Interviewer: A glutamate sits among leucines on a helical face of our target, a SUI1 domain-containing protein from Pyramidobacter. The target sequence is: MGLSREPARLSAKEPSRADAEPARDHALETAPLRLFLERKGRSGKNVTRLAGLPSGERSSRLVKELKQNLGCGAAIEEEDVFFQGDQRARLSKLLKDLGARNVKIV

The binder is a nanobody, starting as: QVQLQESGGGLVQAGGSLRLSCVASGRGFLLSRFVWFRQAPGKERKFVAAIYAGKTEYAESVKGRFTISRDNAKNTVHLQMNSLKPEDTAVYYCHSTNPGDPGGYWGKGTQVTVSS

Here is the predicted structure of the unmutated complex.
């Protein structure tokens, strides 16, 4: 039985379109992400607006993980995400860590 | 919180290959750092490989033979181990850290035994 001797070259038996390649989020990679510092409400509290996220479930999961990582409130309004406080530097780093290549602080 | 379950260990002859998996449940997978450690009997736990945000690190003793990777859709981290040697014999542990849980989480480990 040669099966145990063949698994080291398993990719040779199956044409692998992405040979052990992790799924990349090409929509996030190319998205024109913009981070704005804004003042909202009657108190003038700082919020960070993230614009340019692709629509869909991957972005919803992303927002949830960003919110958890930052430990701050966030709300989605229309297609933008509003984070409490000035989160621009932290968000820029996290988005780039996740594969975004077009992130600008405005 | 986070639970880690390793699998894929076993007995293999020297020169063979194994693929370890670490399935993470709970929150924070995308922004977590994952590390494989190993511990031979009577020895301290040693670093093998790490992955964070696509960046990888390897212990010198495994470079070129082991590959760490992740599948974000399945919340799974893999360790592909090729050209295995008897000195790779150990219990392999998956470890995860996240800023919200700096102490991190450990799996139960999976035994890898490489016979000559």
């Amino acid at each position: 039985m040669g099966l145990s001797r063949e698994p080291a070259r398993l990719s040779a038996k199956e044409p692998s379109r992405a040979d052990a390649e992790p799924a990349r989020d090409h929509a996030l990679e190319t998205a024109p992400l913009r981070l704005f510092l804004e003042r909202k409400g009657r108190s003038g509290k700082n919020v960070t607006r993230l614009a340019g996220l692709p629509s869909g479930e991957r972005s919803s999961r992303l927002v949830k993980e960003l919110k958890q990582n930052l430990g701050c409130g966030a709300a989605i309004e229309e297609e933008d995400v509003f984070f409490q406080g000035d989160q621009r530097a932290r968000l820029s780093k996290l988005l780039k860590d996740l594969g975004a290549r077009n992130v600008k602080i405005v | 919180q986070v639970q880690l379950q390793e699998s894929g260990g076993g007995l293999v002859q020297a020169g063979g290959s194994l693929r370890l998996s670490c399935v993470a449940s709970g929150r924070g997978f995308l922004l977590s750092r994952f590390v494989w450690f190993r511990q031979a009997p009577g020895k301290e736990r040693k670093f093998v490989a790490a992955i964070y945000a696509g960046k990888t690190e390897y212990a010198e003793s495994v470079k070129g033979r082991f590959t760490i990777s992740r599948d974000n859709a399945k919340n799974t981290v893999h360790l592909q181990m090729n050209s295995l040697k008897p000195e790779d014999t150990a219990v392999y542990y998956c470890h995860s850290t996240n800023p919200g849980d700096p102490g991190g989480y450990w799996g139960k480990g999976t035994q890898v035994t490489v016979s000559s």

Designer: Every structure and binding effect here comes from computational prediction, not laboratory measurement. Numbering is sequential along each chain, with no antibody scheme, making that glutamate Glu65. All changes are in the binder.

Interviewer: In the CDR1 loop, Leu31 rests against target Asn69, Leu94 and Leu98. Any binding penalty from leucine 31 to tyrosine?

Designer: Yes, a predicted penalty. No reliable bound arrangement emerges. Perhaps the bulky, hydroxyl-tipped ring fits poorly against the target's leucines.

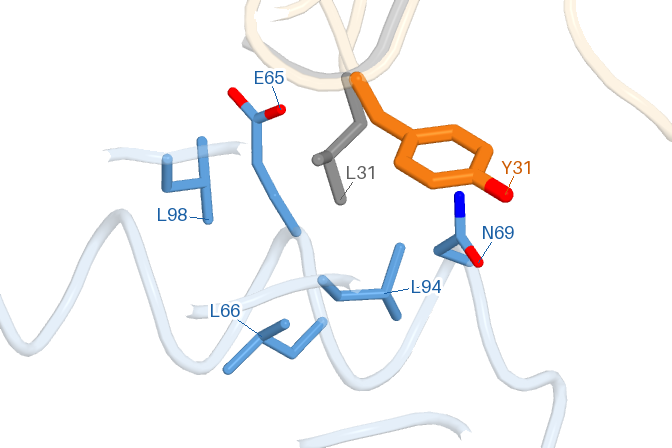
Leucine 31 to tyrosine, old side chain gray and new orange, with target Asn69, Leu94 and Leu98 in blue. Dashes in these pictures mark polar contacts in a single prediction; the discussion ignores those that don't recur across predictions.

Interviewer: Gly28 grazes target Glu65 and Gln68. Sort glycine 28 to aspartate: stronger binder, weaker binder, or no change.

Designer: Weaker binder, as modelled, with uncertain placement. Aspartate may repel Glu65 or restrict a bend that glycine allows.

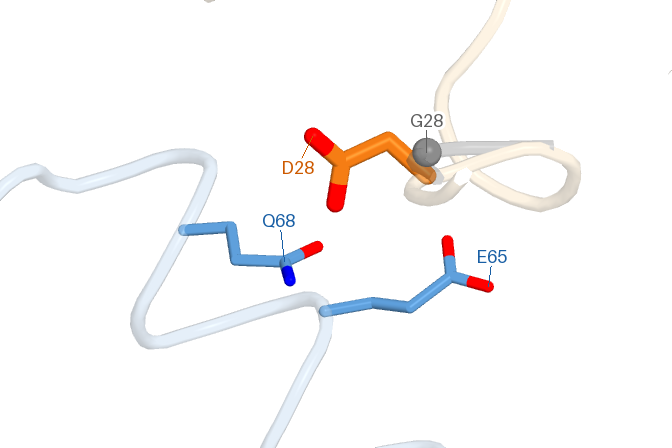
Glycine 28 to aspartate, with target Glu65 and Gln68.

Interviewer: Back at Leu31, beside the target's leucines, rate leucine 31 to histidine as positive, negative, or null for affinity.

Designer: Negative, the prediction says. The mutant finds no convincing position, possibly because a polar ring suits that greasy patch poorly.

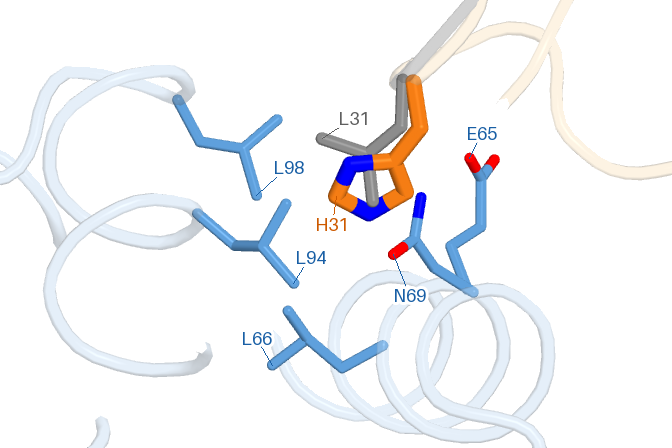
Leucine 31 to histidine, with target Asn69, Leu94 and Leu98.

Interviewer: Leu30 lies against target Arg61 and Glu65, its backbone hydrogen-bonding to the latter. What does leucine 30 to tryptophan do to affinity?

Designer: Lowers it, by prediction. The new contacts are unclear, but the large ring could crowd the helix and displace that bond.

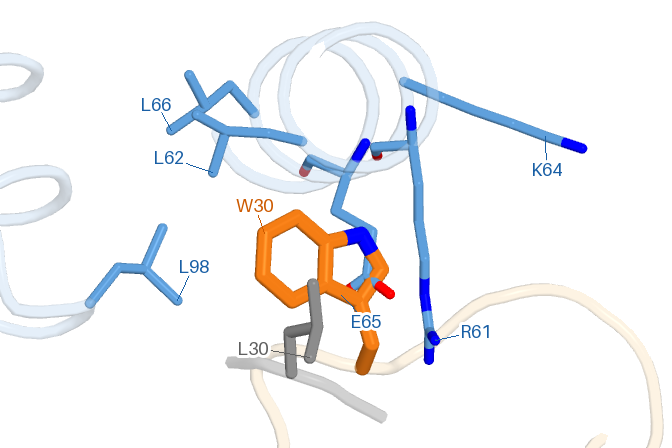
Leucine 30 to tryptophan, with target Arg61, Glu65 and Leu98.

Interviewer: Any penalty from leucine 31 to isoleucine, where leucine meets target Asn69, Leu94 and Leu98?

Designer: Yes, a computed penalty, and no dependable docking. Isoleucine is also greasy but branches nearer the backbone, suggesting that shape matters here.

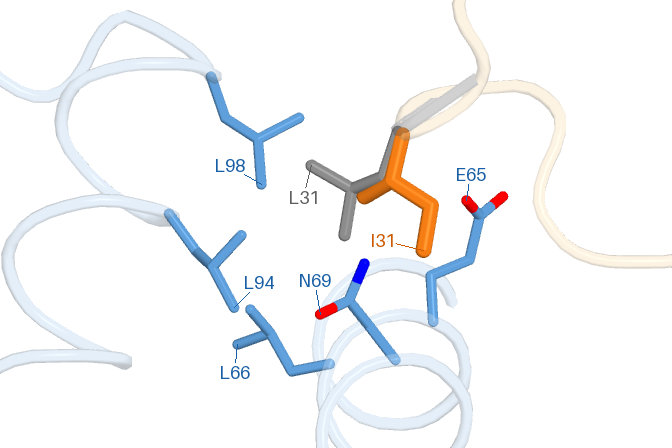
Leucine 31 to isoleucine, with target Asn69, Leu94 and Leu98.

Interviewer: Leu31 covers that same patch, and Ala53 touches target Asp97. Which bin for leucine 31 to asparagine with alanine 53 to serine?

Designer: Weaker binder, predictions suggest, with the complex unresolved. Both changes add polarity that may be costly to bury, though their effects can't be separated.

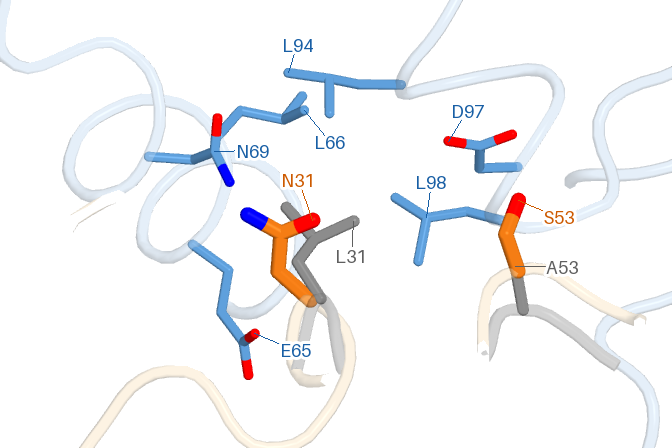
Leucine 31 to asparagine and alanine 53 to serine, with target Leu94, Asp97 and Leu98.

Interviewer: Gly54, in CDR2, has no consistent target contact. How does glycine 54 to arginine rate?

Designer: Positive for predicted affinity, so this becomes the best design so far. The binder shifts, placing Arg54 near target Arg101. Like charges should repel, so that contact doesn't explain the gain.

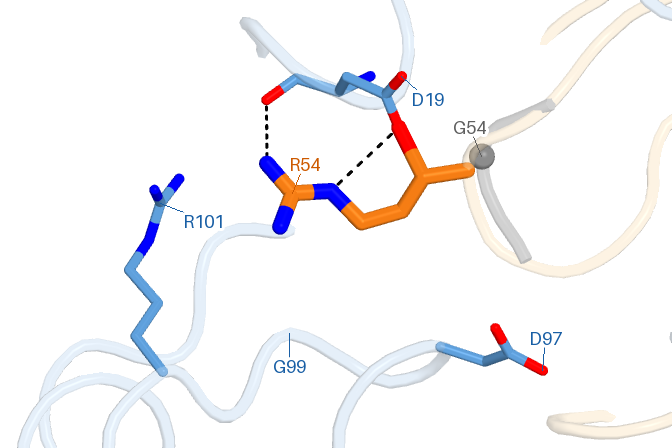
Glycine 54 to arginine, with target Asp97, Gly99 and Arg101.

Interviewer: Tyr58 in CDR2 brushes target Ser11, and Pro99 in CDR3 brushes target Asn69. What do tyrosine 58 to asparagine and proline 99 to asparagine do together?

Designer: They raise modelled affinity, and both carry forward alongside Arg54. The binder resettles: its Asn99 hydrogen-bonds to target Asn69, its Arg54 meets target Gly99, and its Asn58 has no lasting contact. Proline's side chain cannot make that hydrogen bond, which may explain the gain, but neither change is isolated.

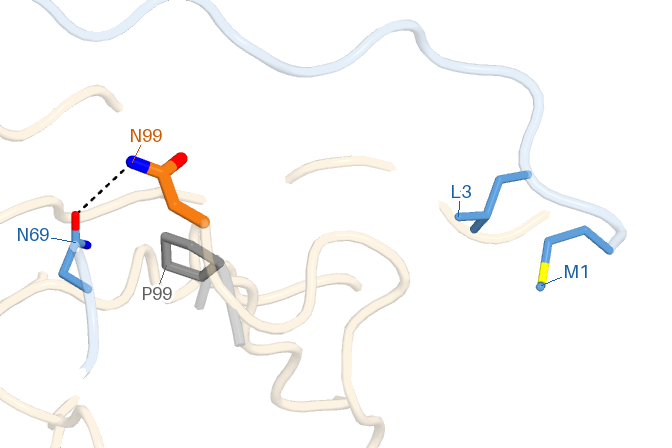
Proline 99 to asparagine, with target Met1, Leu3 and Asn69.

Interviewer: Phe29's backbone hydrogen-bonds to target Glu65, while Lys55 leans on target Ser11 and Ala12. Any penalty from phenylalanine 29 to aspartate with lysine 55 to arginine?

Designer: Yes, a large predicted one, leaving no trustworthy arrangement. Another acid near Glu65 is a plausible cause, though the bulkier arginine could contribute.

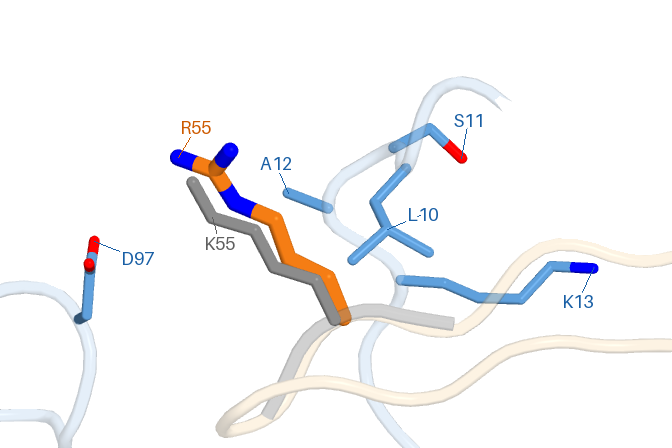
Lysine 55 to arginine, with target Ser11 and Ala12.

Interviewer: Leu30 contacts target Arg61 and Glu65, and Asn99 bonds to target Asn69. Sort leucine 30 to phenylalanine with asparagine 99 to arginine.

Designer: A much weaker binder, as computed, and its placement is doubtful. The ring may crowd the helix, the arginine may forfeit the hydrogen bond, or both.

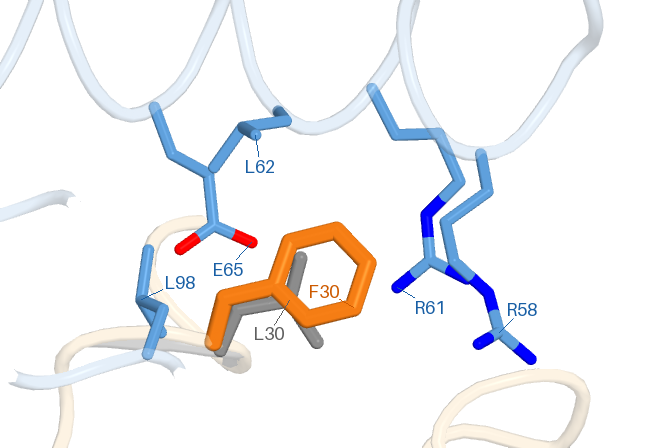
Leucine 30 to phenylalanine, with target Arg61, Glu65 and Leu98.

Interviewer: Asn98, in CDR3, only skims target Asn69. Rate asparagine 98 to leucine.

Designer: Negative for expected affinity. The new leucine finds no stable partner, although binder Phe47 gains contact with target Pro7. A polar side chain may better suit this edge of the site.

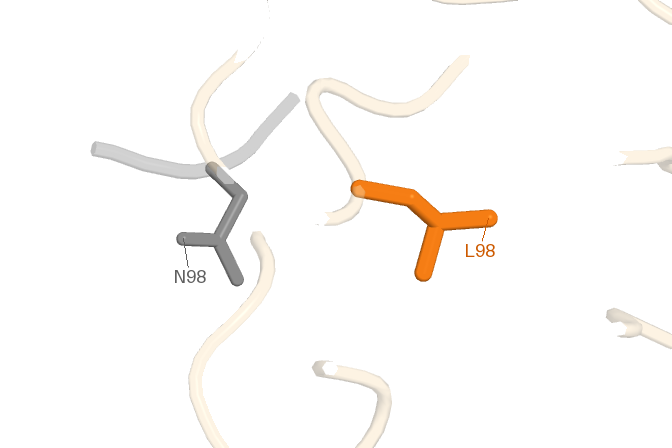
Asparagine 98 to leucine, with no target residue close enough to draw.

Interviewer: Arg27 lies along target Gln68, and Leu30 along target Arg61 and Glu65. What do arginine 27 to threonine and leucine 30 to glutamine do?

Designer: They lower predicted affinity sharply, with no credible docking. Losing leucine's nonpolar surface could be responsible, but the shorter threonine can't be excluded.

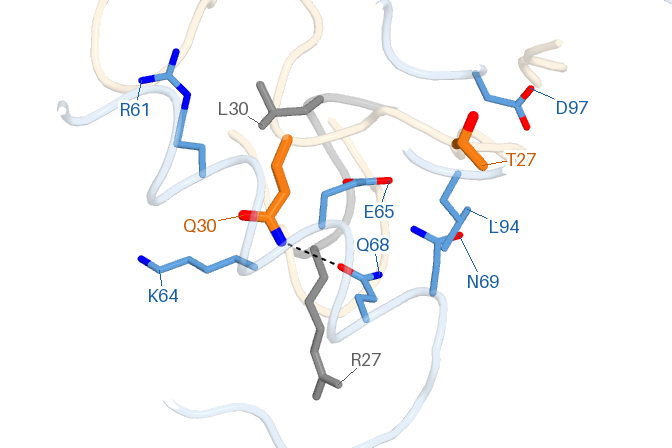
Arginine 27 to threonine and leucine 30 to glutamine, with target Arg61, Glu65 and Gln68.

Interviewer: Leu30 has those same partners, and Arg33 hydrogen-bonds to the backbone of target Ala8. Any penalty from leucine 30 to tyrosine with arginine 33 to valine?

Designer: Yes, a heavy one in the prediction, which cannot place the binder reliably. Tyrosine may fit badly, and valine's side chain cannot hydrogen-bond. Either could matter.

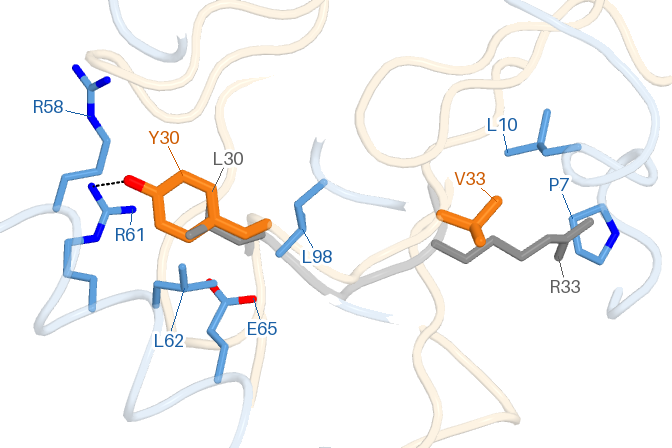
Leucine 30 to tyrosine and arginine 33 to valine, with target Pro7, Arg61 and Glu65.

Interviewer: Arg27 touches target Gln68. Which bin for arginine 27 to leucine alone?

Designer: No real change in predicted binding, so arginine stays. Leu27 makes no regular contact. As the binder shifts, its Asn99 presses against target Asn69 and its Arg54 moves away from target Arg24. The Gln68 contact seems dispensable, or these adjustments offset its loss.

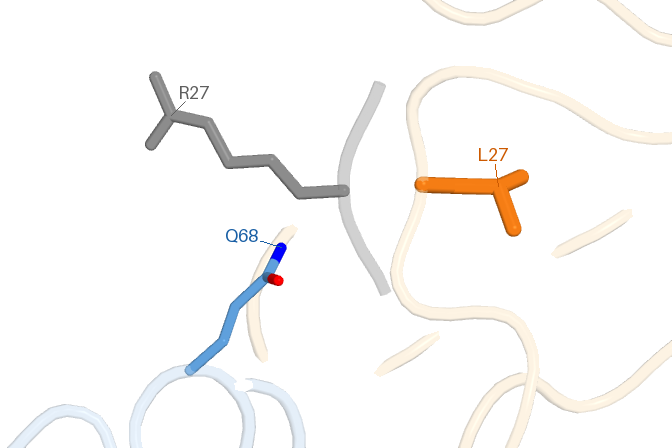
Arginine 27 to leucine, with target Gln68.

Interviewer: Rate leucine 30 to alanine, at the position facing target Arg61 and Glu65.

Designer: Strongly negative, as modelled, with no settled complex. Alanine could still make the backbone bond, so leucine's side chain probably matters. Given tryptophan's result, an intermediate size seems preferred.

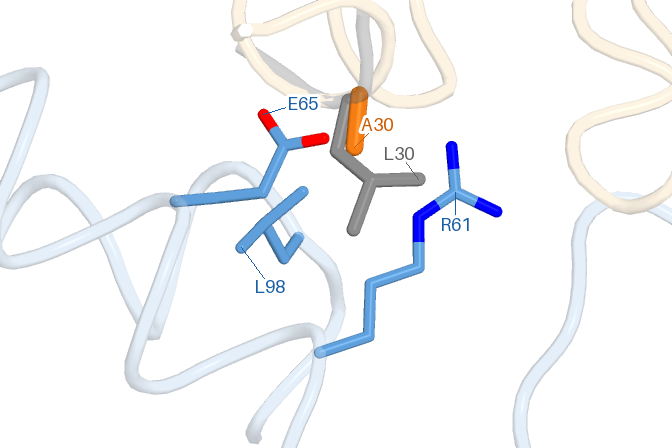
Leucine 30 to alanine, with target Arg61, Glu65 and Leu98.

Interviewer: Phe34, in CDR1, has no persistent target contact. What does phenylalanine 34 to histidine do to affinity?

Designer: Raises it, by prediction, giving the best design so far. His34 has no persistent contact either, but the binder repositions. Gly28's backbone hydrogen-bonds to target Glu65, Leu30 reaches target Leu98, and Asn98 hydrogen-bonds to target Gln68, while Arg54 leaves target Gly99. Histidine may act indirectly, altering how the loops sit.

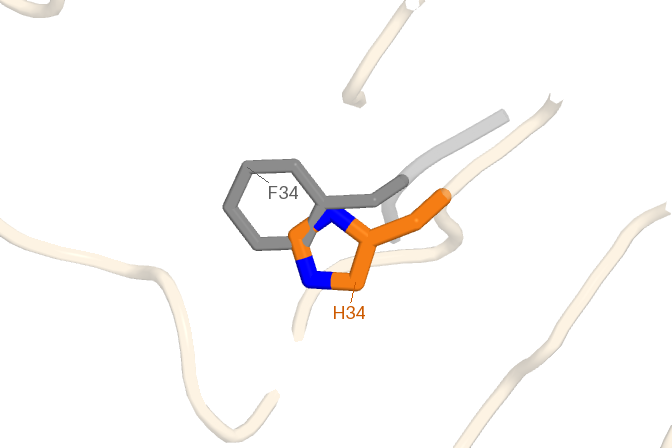
Phenylalanine 34 to histidine, with no target residue close enough to draw.

Interviewer: Leu31 now nestles among target Glu65, Leu66, Asn69, Leu94 and Leu98. Any penalty from leucine 31 to phenylalanine?

Designer: Yes, a predicted penalty. The ring keeps those partners and adds target Leu62, but the binder moves. Leu30 trades target Leu98 for Leu62, and Arg54 regains target Gly99. Asn98 loses its bond to target Gln68, and Asn99 its packing against target Asn69. Leucine's shape probably seats both loops better.

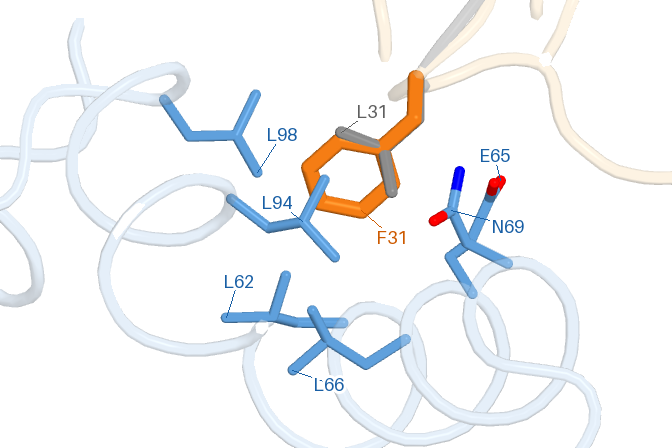
Leucine 31 to phenylalanine, with target Leu62, Leu66, Leu94 and Leu98.

Interviewer: Which design comes out best overall?

Designer: The one combining glycine 54 to arginine, tyrosine 58 to asparagine, proline 99 to asparagine and phenylalanine 34 to histidine. Its predicted binding is far better than the start's, with a confidently modelled interface: QVQLQESGGGLVQAGGSLRLSCVASGRGFLLSRHVWFRQAPGKERKFVAAIYARKTENAESVKGRFTISRDNAKNTVHLQMNSLKPEDTAVYYCHSTNNGDPGGYWGKGTQVTVSS

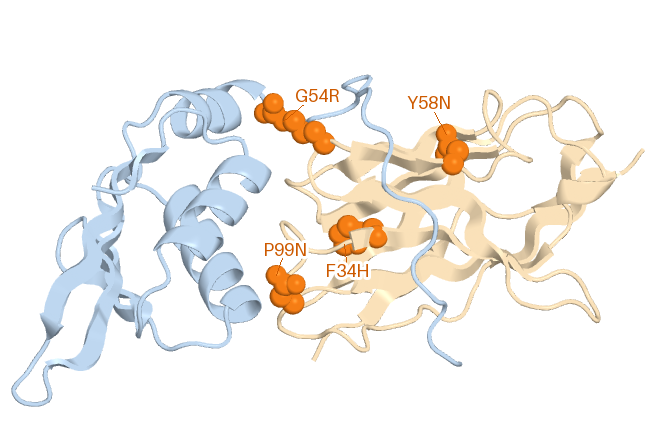
The final complex, target pale blue and binder pale orange, with changed side chains as orange spheres.

Interviewer: What does this target want from a binder?

Designer: The predictions favor leucines at binder positions 30 and 31, the first against target Arg61, Glu65 and Leu98, the second in the patch around target Leu66, Leu94 and Leu98. Target Glu65 takes backbone hydrogen bonds from binder Gly28, Phe29 and Leu30.

Around that core they favor neutral polar partners: binder Asn98 and Asn99 for target Gln68 and Asn69, with binder Gly100 bonding to Asn69 backbone to backbone. Binder Tyr52 and Ala53 meet target Asp97, and framework Asn72 and Asn75 bond to target Arg61, though no mutant isolates their roles. Binder His34 and Arg54 are favored too, apparently indirectly.

The predictions argue against rings, polar groups or altered branching at position 31, much larger or smaller side chains at 30, acids in the loop facing target Glu65, and leucine at binder position 98.